# Tuning a minibinder against a 2'-5' RNA ligase family protein

The target is a 2'-5' RNA ligase family protein from an Actinomycetota bacterium. Its binding site spans several strands and the loops around them, mixing aromatic and proline side chains with histidines and arginines.

Target sequence: MTSTIGVAIAIPRPFADELEGWRERFGDPAAHLIQAHVTLLPPTRVTDVSAVASHLHAVAARHAAFPVLLQGTGTFRPLSPVVYVRVAGGADRIVTLESDVRSGPLQRNLRFEFHPHVTIAHDLPEPTLVVAQRTLADYEAAFTADAITLYEMGSDGVWGPLRDFELSAPA

The starting binder has 65 residues, forming three helices and a tail: MITPEKRARMRRQIERLKALGLPDPQDREMLEEYEAALNAGNDSEALLQAFLIFYRMNVDIFPPQ

The structures and binding outcomes described here are all computational predictions, not measurements. Each step mutates the best design so far and is compared with it.

## Step 1: D60K

Binder D60, just past helix 3, forms a salt bridge with target R108, rests against L110 and shares a backbone hydrogen bond with F112. Would you estimate that D60K strengthens, weakens or preserves binding?

It weakens binding, by this estimate, and D60 stays. The variant cannot be placed reliably on the target. Lysine brings positive charge toward an arginine-bearing loop, which is probably unwelcome.

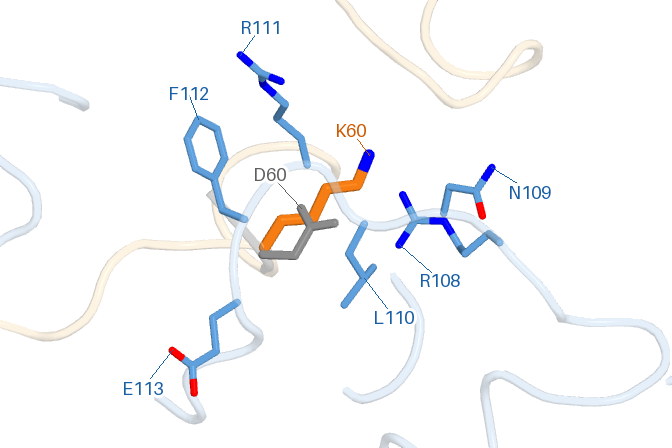
D60K beside target R108, L110 and F112, with the old side chain gray, the new one orange and target residues blue. Throughout, dashed lines are the polar contacts of just the one model drawn; some don't hold up in repeat predictions, and the text doesn't count them.

## Step 2: M30F

Binder M30, in helix 2, lies against target R45. Is the M30F variant predicted to bind more strongly?

Yes, it appears to, and it becomes the best design so far. F30 still contacts R45, although binder D60 loses its backbone bond to target F112. A flat, rigid ring may support the arginine better than flexible methionine does.

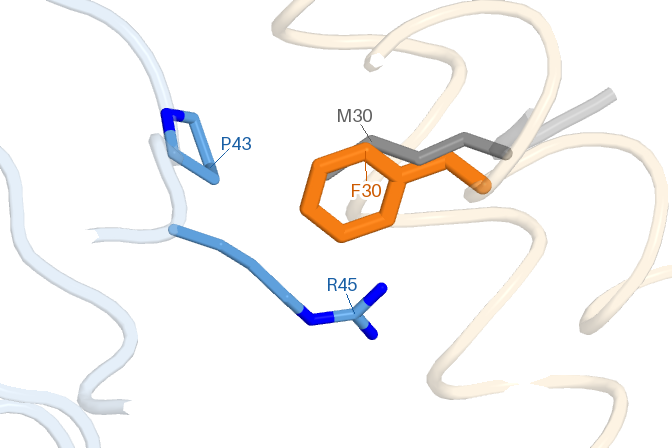
M30F with target P43 and R45.

## Step 3: I61G

Binder I61, in the tail, leans on target F76. Is I61G likely to strengthen binding?

No, it is probably neutral, so I61 stays. G61 only grazes target F76, F112, E113 and H115. Binder F62 now reaches F76 and binder D60 makes a backbone bond with H115, while the salt bridge from binder K6 to target D123 disappears. The tail's adjustments may compensate for the missing side chain.

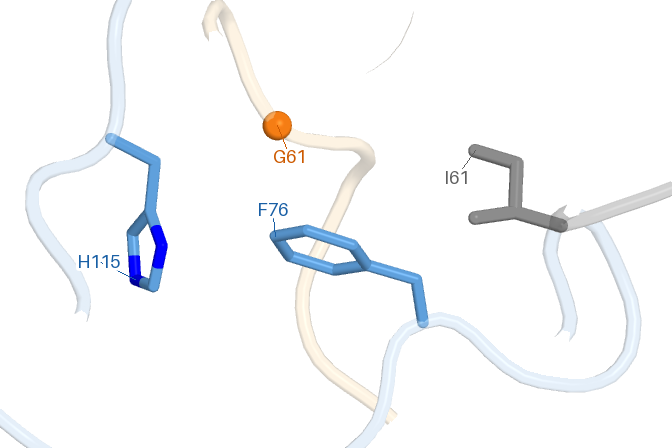
I61G with target F76 and H115, the old binder overlaid on the new pose.

## Step 4: F30Y

Binder F30 sits against target R45. Would you expect F30Y to be favourable or unfavourable for binding?

Neither; it looks neutral in the prediction, and F30 is retained. Y30 keeps the R45 contact, suggesting that either ring serves and the hydroxyl adds little. In the tail, binder F62 trades target F112 for F76 and H115, and binder D60 bonds to the F112 backbone.

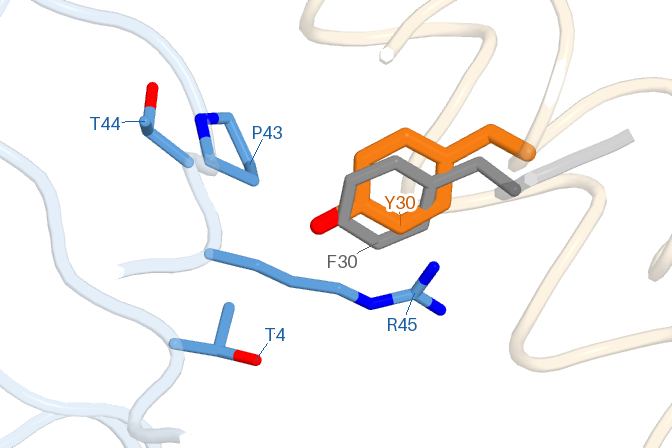
F30Y with target P43, T44 and R45.

## Step 5: D24K

Binder D24, in the loop between helices 1 and 2, touches target R108 and hydrogen-bonds to the backbone of N109. What is your best estimate: does D24K strengthen, weaken or preserve binding?

It weakens binding greatly, by this estimate, and is discarded. No dependable binding pose emerges. Lysine cannot accept a hydrogen bond as aspartate does, and R108 probably repels it.

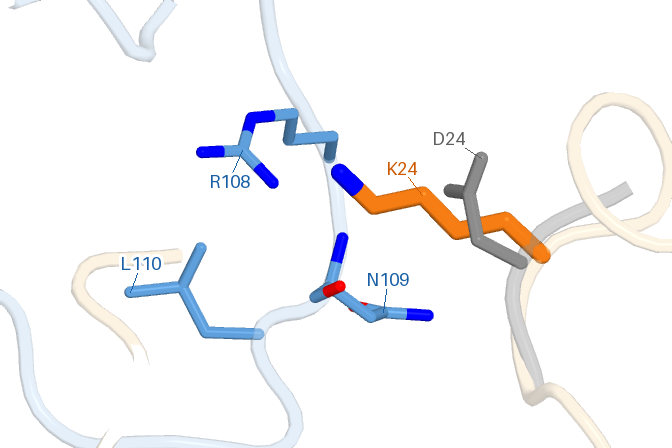
D24K, overlaid on the earlier design's pose, with target R108, N109 and L110.

## Step 6: Q65N

Binder Q65, the terminal residue, has no lasting contact with the target. Is the Q65N variant predicted to bind more strongly?

Yes, it appears stronger, and the mutation is carried forward. N65 has no lasting contact either. Binder D60 bonds to the backbone of target F112, and binder F62 moves from F112 to F76 and H115. The same shifts accompany the neutral F30Y, so the contacts do not explain the gain.

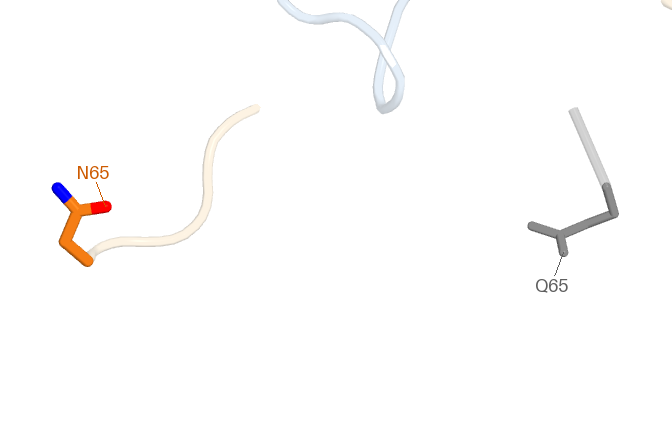
Q65N, the old binder overlaid on the new pose, with no target residue near enough to draw.

## Step 7: I61N

Binder I61 now nestles against target F76, L79 and S80. Is I61N likely to strengthen binding?

No, it probably weakens it, and I61 stays. The binder adopts a different pose, with N61 merely brushing target F76, L110 and F112 through H115. Since glycine is tolerated here, the likely problem is a polar amide on a largely nonpolar patch, more than lost bulk.

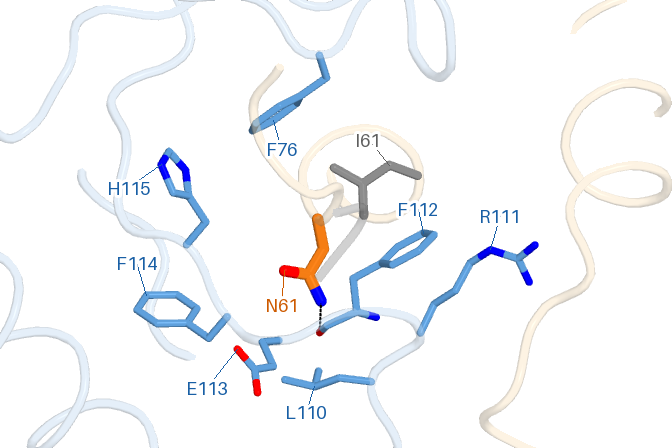
I61N with target F76, L110, F112 and H115.

## Step 8: D24S

Binder D24 lies against target R108 and N109, bonding to the latter's backbone. Is D24S expected to be favourable or unfavourable for binding?

The prediction is unfavourable, so D24 remains. S24 holds no stable contact, and binder I61 slips off target S80. Together with the larger penalty for lysine, this suggests that losing the carboxylate is costly and reversing its charge costlier still.

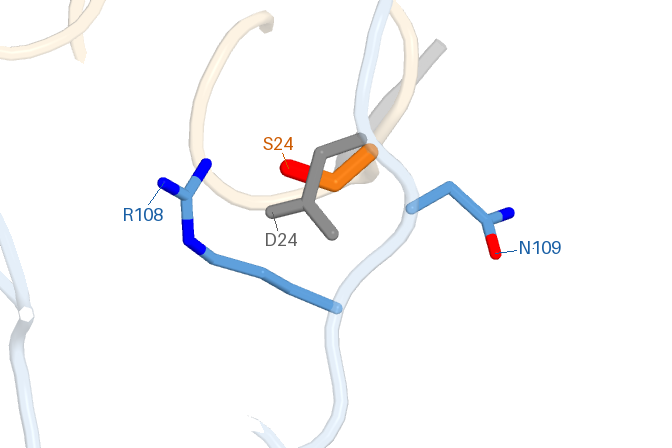
D24S with target R108 and N109.

## Step 9: Q13R, Y34W, L52I and P64F

Binder Q13 in helix 1 and Y34 in helix 2 make no persistent target contact. Binder L52, in helix 3, touches target P43 and M153, and the tail's P64 touches target F112. Would you estimate that Q13R, Y34W, L52I and P64F together strengthen, weaken or preserve binding?

They strengthen it, by this estimate, and all four enter the best design so far. R13 forms a salt bridge with target D123, replacing the one from binder K6. W34 stays off the interface, and I52 keeps leucine's partners. F64 makes a backbone hydrogen bond with target L79, perhaps helped by the backbone NH that proline lacks. Binder G21 and F62 also engage target R111. No single mutation can be credited.

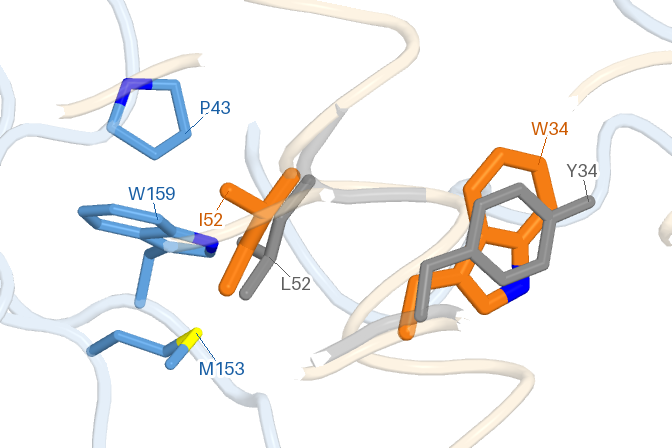
L52I and Y34W with target P43, M153 and W159.

## Step 10: G21E, Q26R, E29H and E33I

Binder G21, in the loop after helix 1, bonds through its backbone to target R111. Helix 2 faces target R45: binder Q26 lies against it and bonds to its backbone, E29 skims it, and E33 forms a salt bridge. Is the variant with G21E, Q26R, E29H and E33I predicted to bind more strongly?

No, it appears to bind far more weakly, and the set is dropped. The model finds no trustworthy placement. Removing two acids and adding an arginine near R45 plausibly causes repulsion, though losing the flexible glycine could also matter.

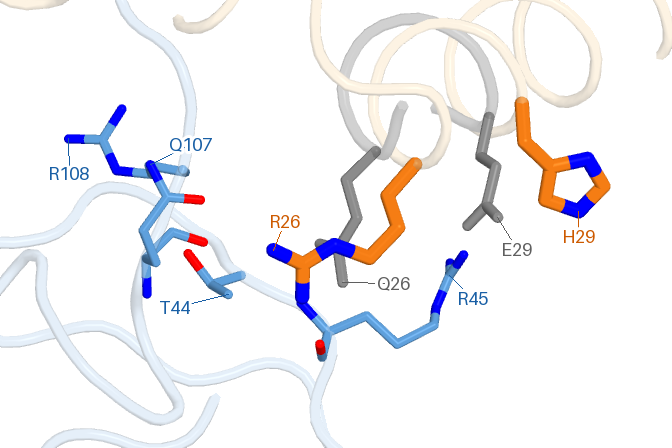
Q26R and E29H, overlaid on the earlier design's pose, with target T44, R45 and R108.

## Step 11: D60S

Binder D60 now fits against target L110, F112 and E113 and hydrogen-bonds to the backbones of R111 and F112. Is D60S likely to strengthen binding?

No, it probably weakens it severely, so D60 stays. The binder docks differently, with the S60 backbone bonding to target H117. A short, neutral hydroxyl seems unable to grip the loop as a carboxylate does.

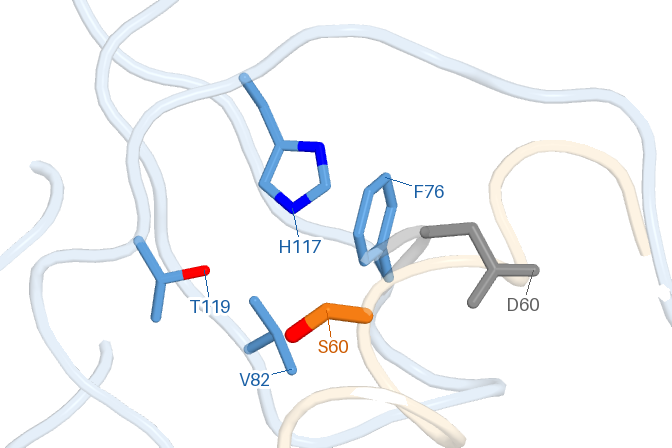
D60S with target F76, V82, H117 and T119, the old binder overlaid on the new pose.

## Step 12: N58V

Binder N58, late in helix 3, touches target F76 and hydrogen-bonds to S80. Would you expect N58V to be favourable or unfavourable for binding?

It is predicted to be strongly unfavourable and is not kept. The pose changes, leaving V58 without a consistent partner. Valine's side chain cannot bond to S80, and its branching may also strain the helix.

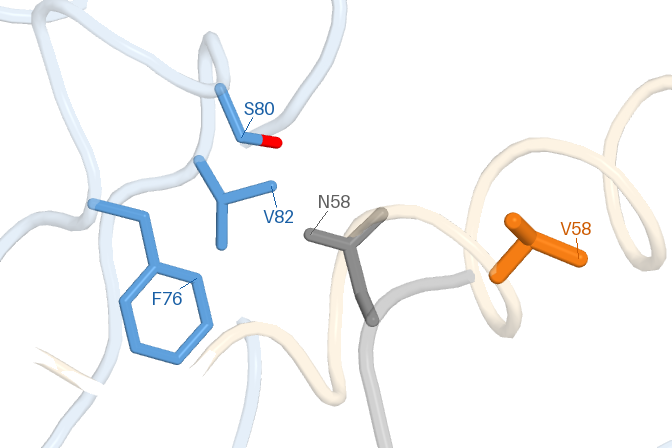
N58V with target F76, S80 and V82.

## Step 13: D60N

Binder D60 sits along target L110, F112 and E113, bonded to the R111 and F112 backbones. By your best estimate, does D60N strengthen, weaken or preserve binding?

It weakens binding sharply, by this estimate, and D60 is retained. In a different pose, N60 meets target V82 and H117 and bonds to T119. Asparagine nearly matches aspartate's shape, so this result, with those for lysine and serine, points to a need for the charged carboxylate.

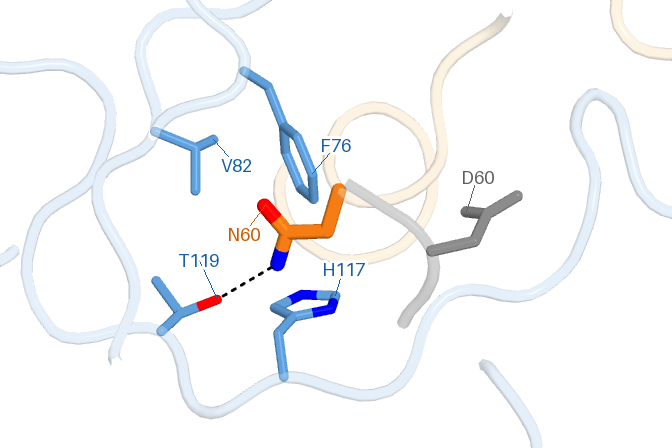
D60N with target V82, H117 and T119, the old binder overlaid on the new pose.

## Step 14: R13Q, Q26E, L48M and F64P

Binder R13 pairs with target D123, and binder Q26 rests on target R45 and bonds to its backbone. In helix 3, binder L48 touches target M153, while the tail's F64 shares a backbone bond with target L79. Is the variant with R13Q, Q26E, L48M and F64P predicted to bind more strongly?

No, it appears much weaker and is set aside. Q13 and P64 lose their hold on the target, E26 keeps only the bond to the R45 backbone, and M48 still touches M153. Binder P23 also stops packing against target N109 and L110. Undoing two mutations from step 9 may contribute, but their effects cannot be separated from the others.

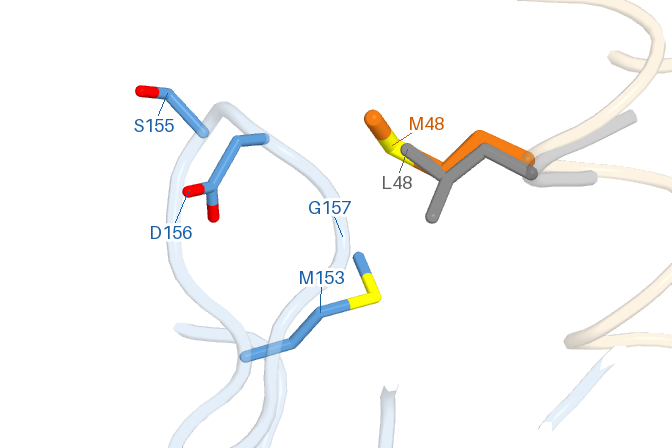
L48M with target M153, S155, D156 and G157.

## Step 15: R13F, L20F, L48V and F51G

In helix 1, binder R13 pairs with target D123 and binder L20 grazes target R111. In helix 3, binder L48 contacts target M153, and binder F51 lies against target A30 and W159. Are R13F, L20F, L48V and F51G together likely to strengthen binding?

No, they probably weaken it, and none is kept. F20 settles onto R111 and V48 reaches both M153 and target G157, but F13 and G51 make no lasting contact. Losing a salt bridge and an aromatic ring may outweigh the added packing, and glycine may loosen helix 3.

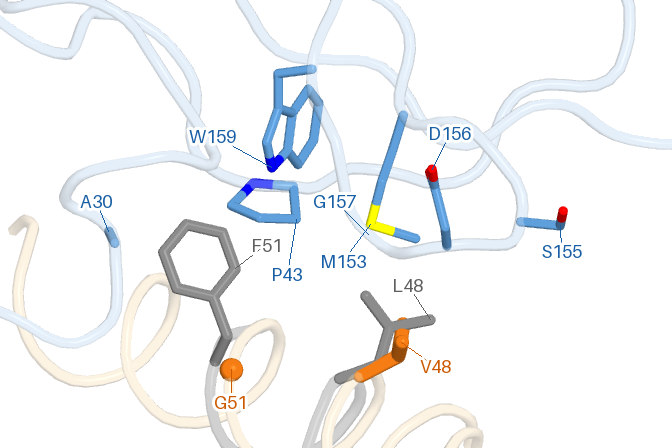
L48V and F51G with target A30, M153, G157 and W159.

## Step 16: R9K

Binder R9, in helix 1, has no stable target contact. Is R9K expected to be favourable or unfavourable for binding?

The prediction is strongly unfavourable, so R9 stays. K9 gains a salt bridge with target D123, but the pose shifts. Binder P23 loses its bond to target N109 and its contact with L110, and binder L48 leaves target M153. These losses may outweigh the gains, which include a bridge from binder D24 to target R108. Why so mild a mutation moves the binder is unclear.

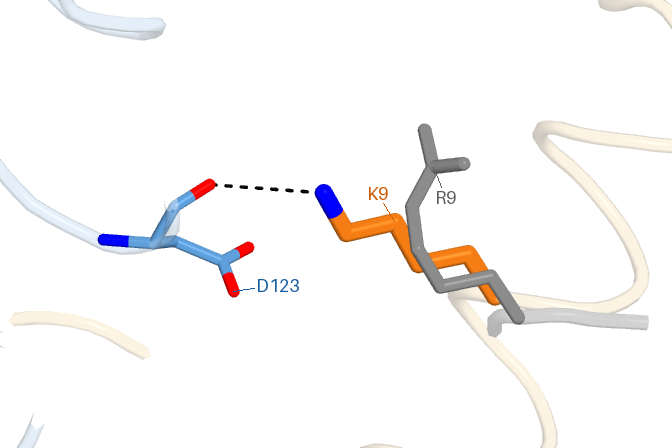
R9K with target D123, the old binder overlaid on the new pose.

## Step 17: I61N

In the best design so far, binder I61 rests on target F76 and H115. In this setting, would you estimate that I61N strengthens, weakens or preserves binding?

It weakens binding greatly, by this estimate, and I61 remains. N61 keeps both partners, but binder F54 loses target P81 and binder D60 loses target L110. As in step 7, the amide may sit poorly in nonpolar surroundings and unsettle its neighbours.

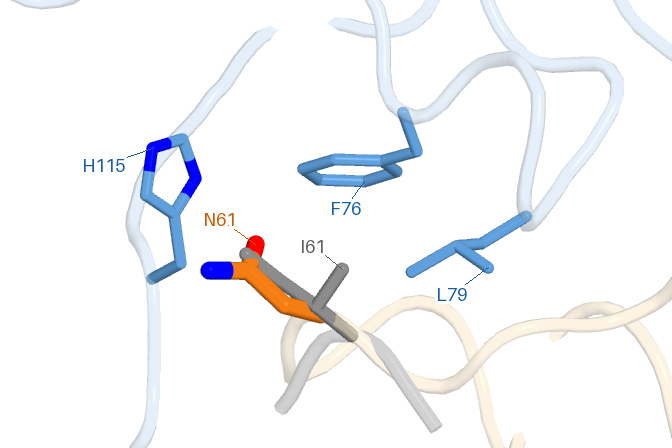
I61N with target F76, L79 and H115.

## The final design

The best design overall comes from step 9 and carries Q13R, M30F, Y34W, L52I, P64F and Q65N. It is predicted to bind far better than the starting design, with a confidently modelled interface.

Final sequence: MITPEKRARMRRRIERLKALGLPDPQDREFLEEWEAALNAGNDSEALLQAFIIFYRMNVDIFPFN

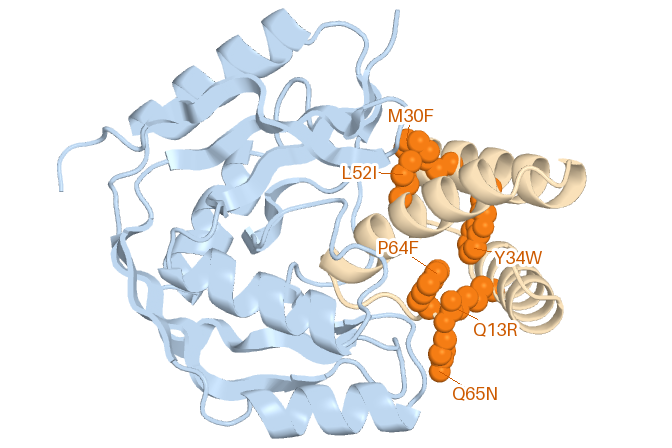
The final complex, with the target pale blue, the binder pale orange and side chains that differ from the start as orange spheres.

## What this target wants from a binder

The predictions favour aspartate at binder positions 24 and 60, where it bonds to the backbone of the target loop running from R108 to F112. Lysine and serine fare worse at both, as does asparagine at 60. They also favour asparagine over valine at binder position 58, facing target S80, and an aromatic ring at position 30 against target R45. Binder Q26 and E33 complete the hold on R45, though they are tested only in groups.

Helix 3 supplies the modelled hydrophobic centre. Binder L48 and I52 cover target M153, F51 meets A30 and W159, F54 meets P81, V82 and H122, Y55 meets H37 and P43, and V59 meets P42. Their individual contributions are untested. At the edges, binder R13 pairs with target D123, binder F64 and N65 bond to the backbone of target L79, and isoleucine or glycine suits position 61 better than asparagine.

The predictions argue against adding positive charge near target R108 and, less certainly, R45. They also discourage stripping the ring from binder position 51, on evidence from one grouped step, and replacing binder R9 with lysine, whose new salt bridge comes with a shifted pose and lost contacts elsewhere.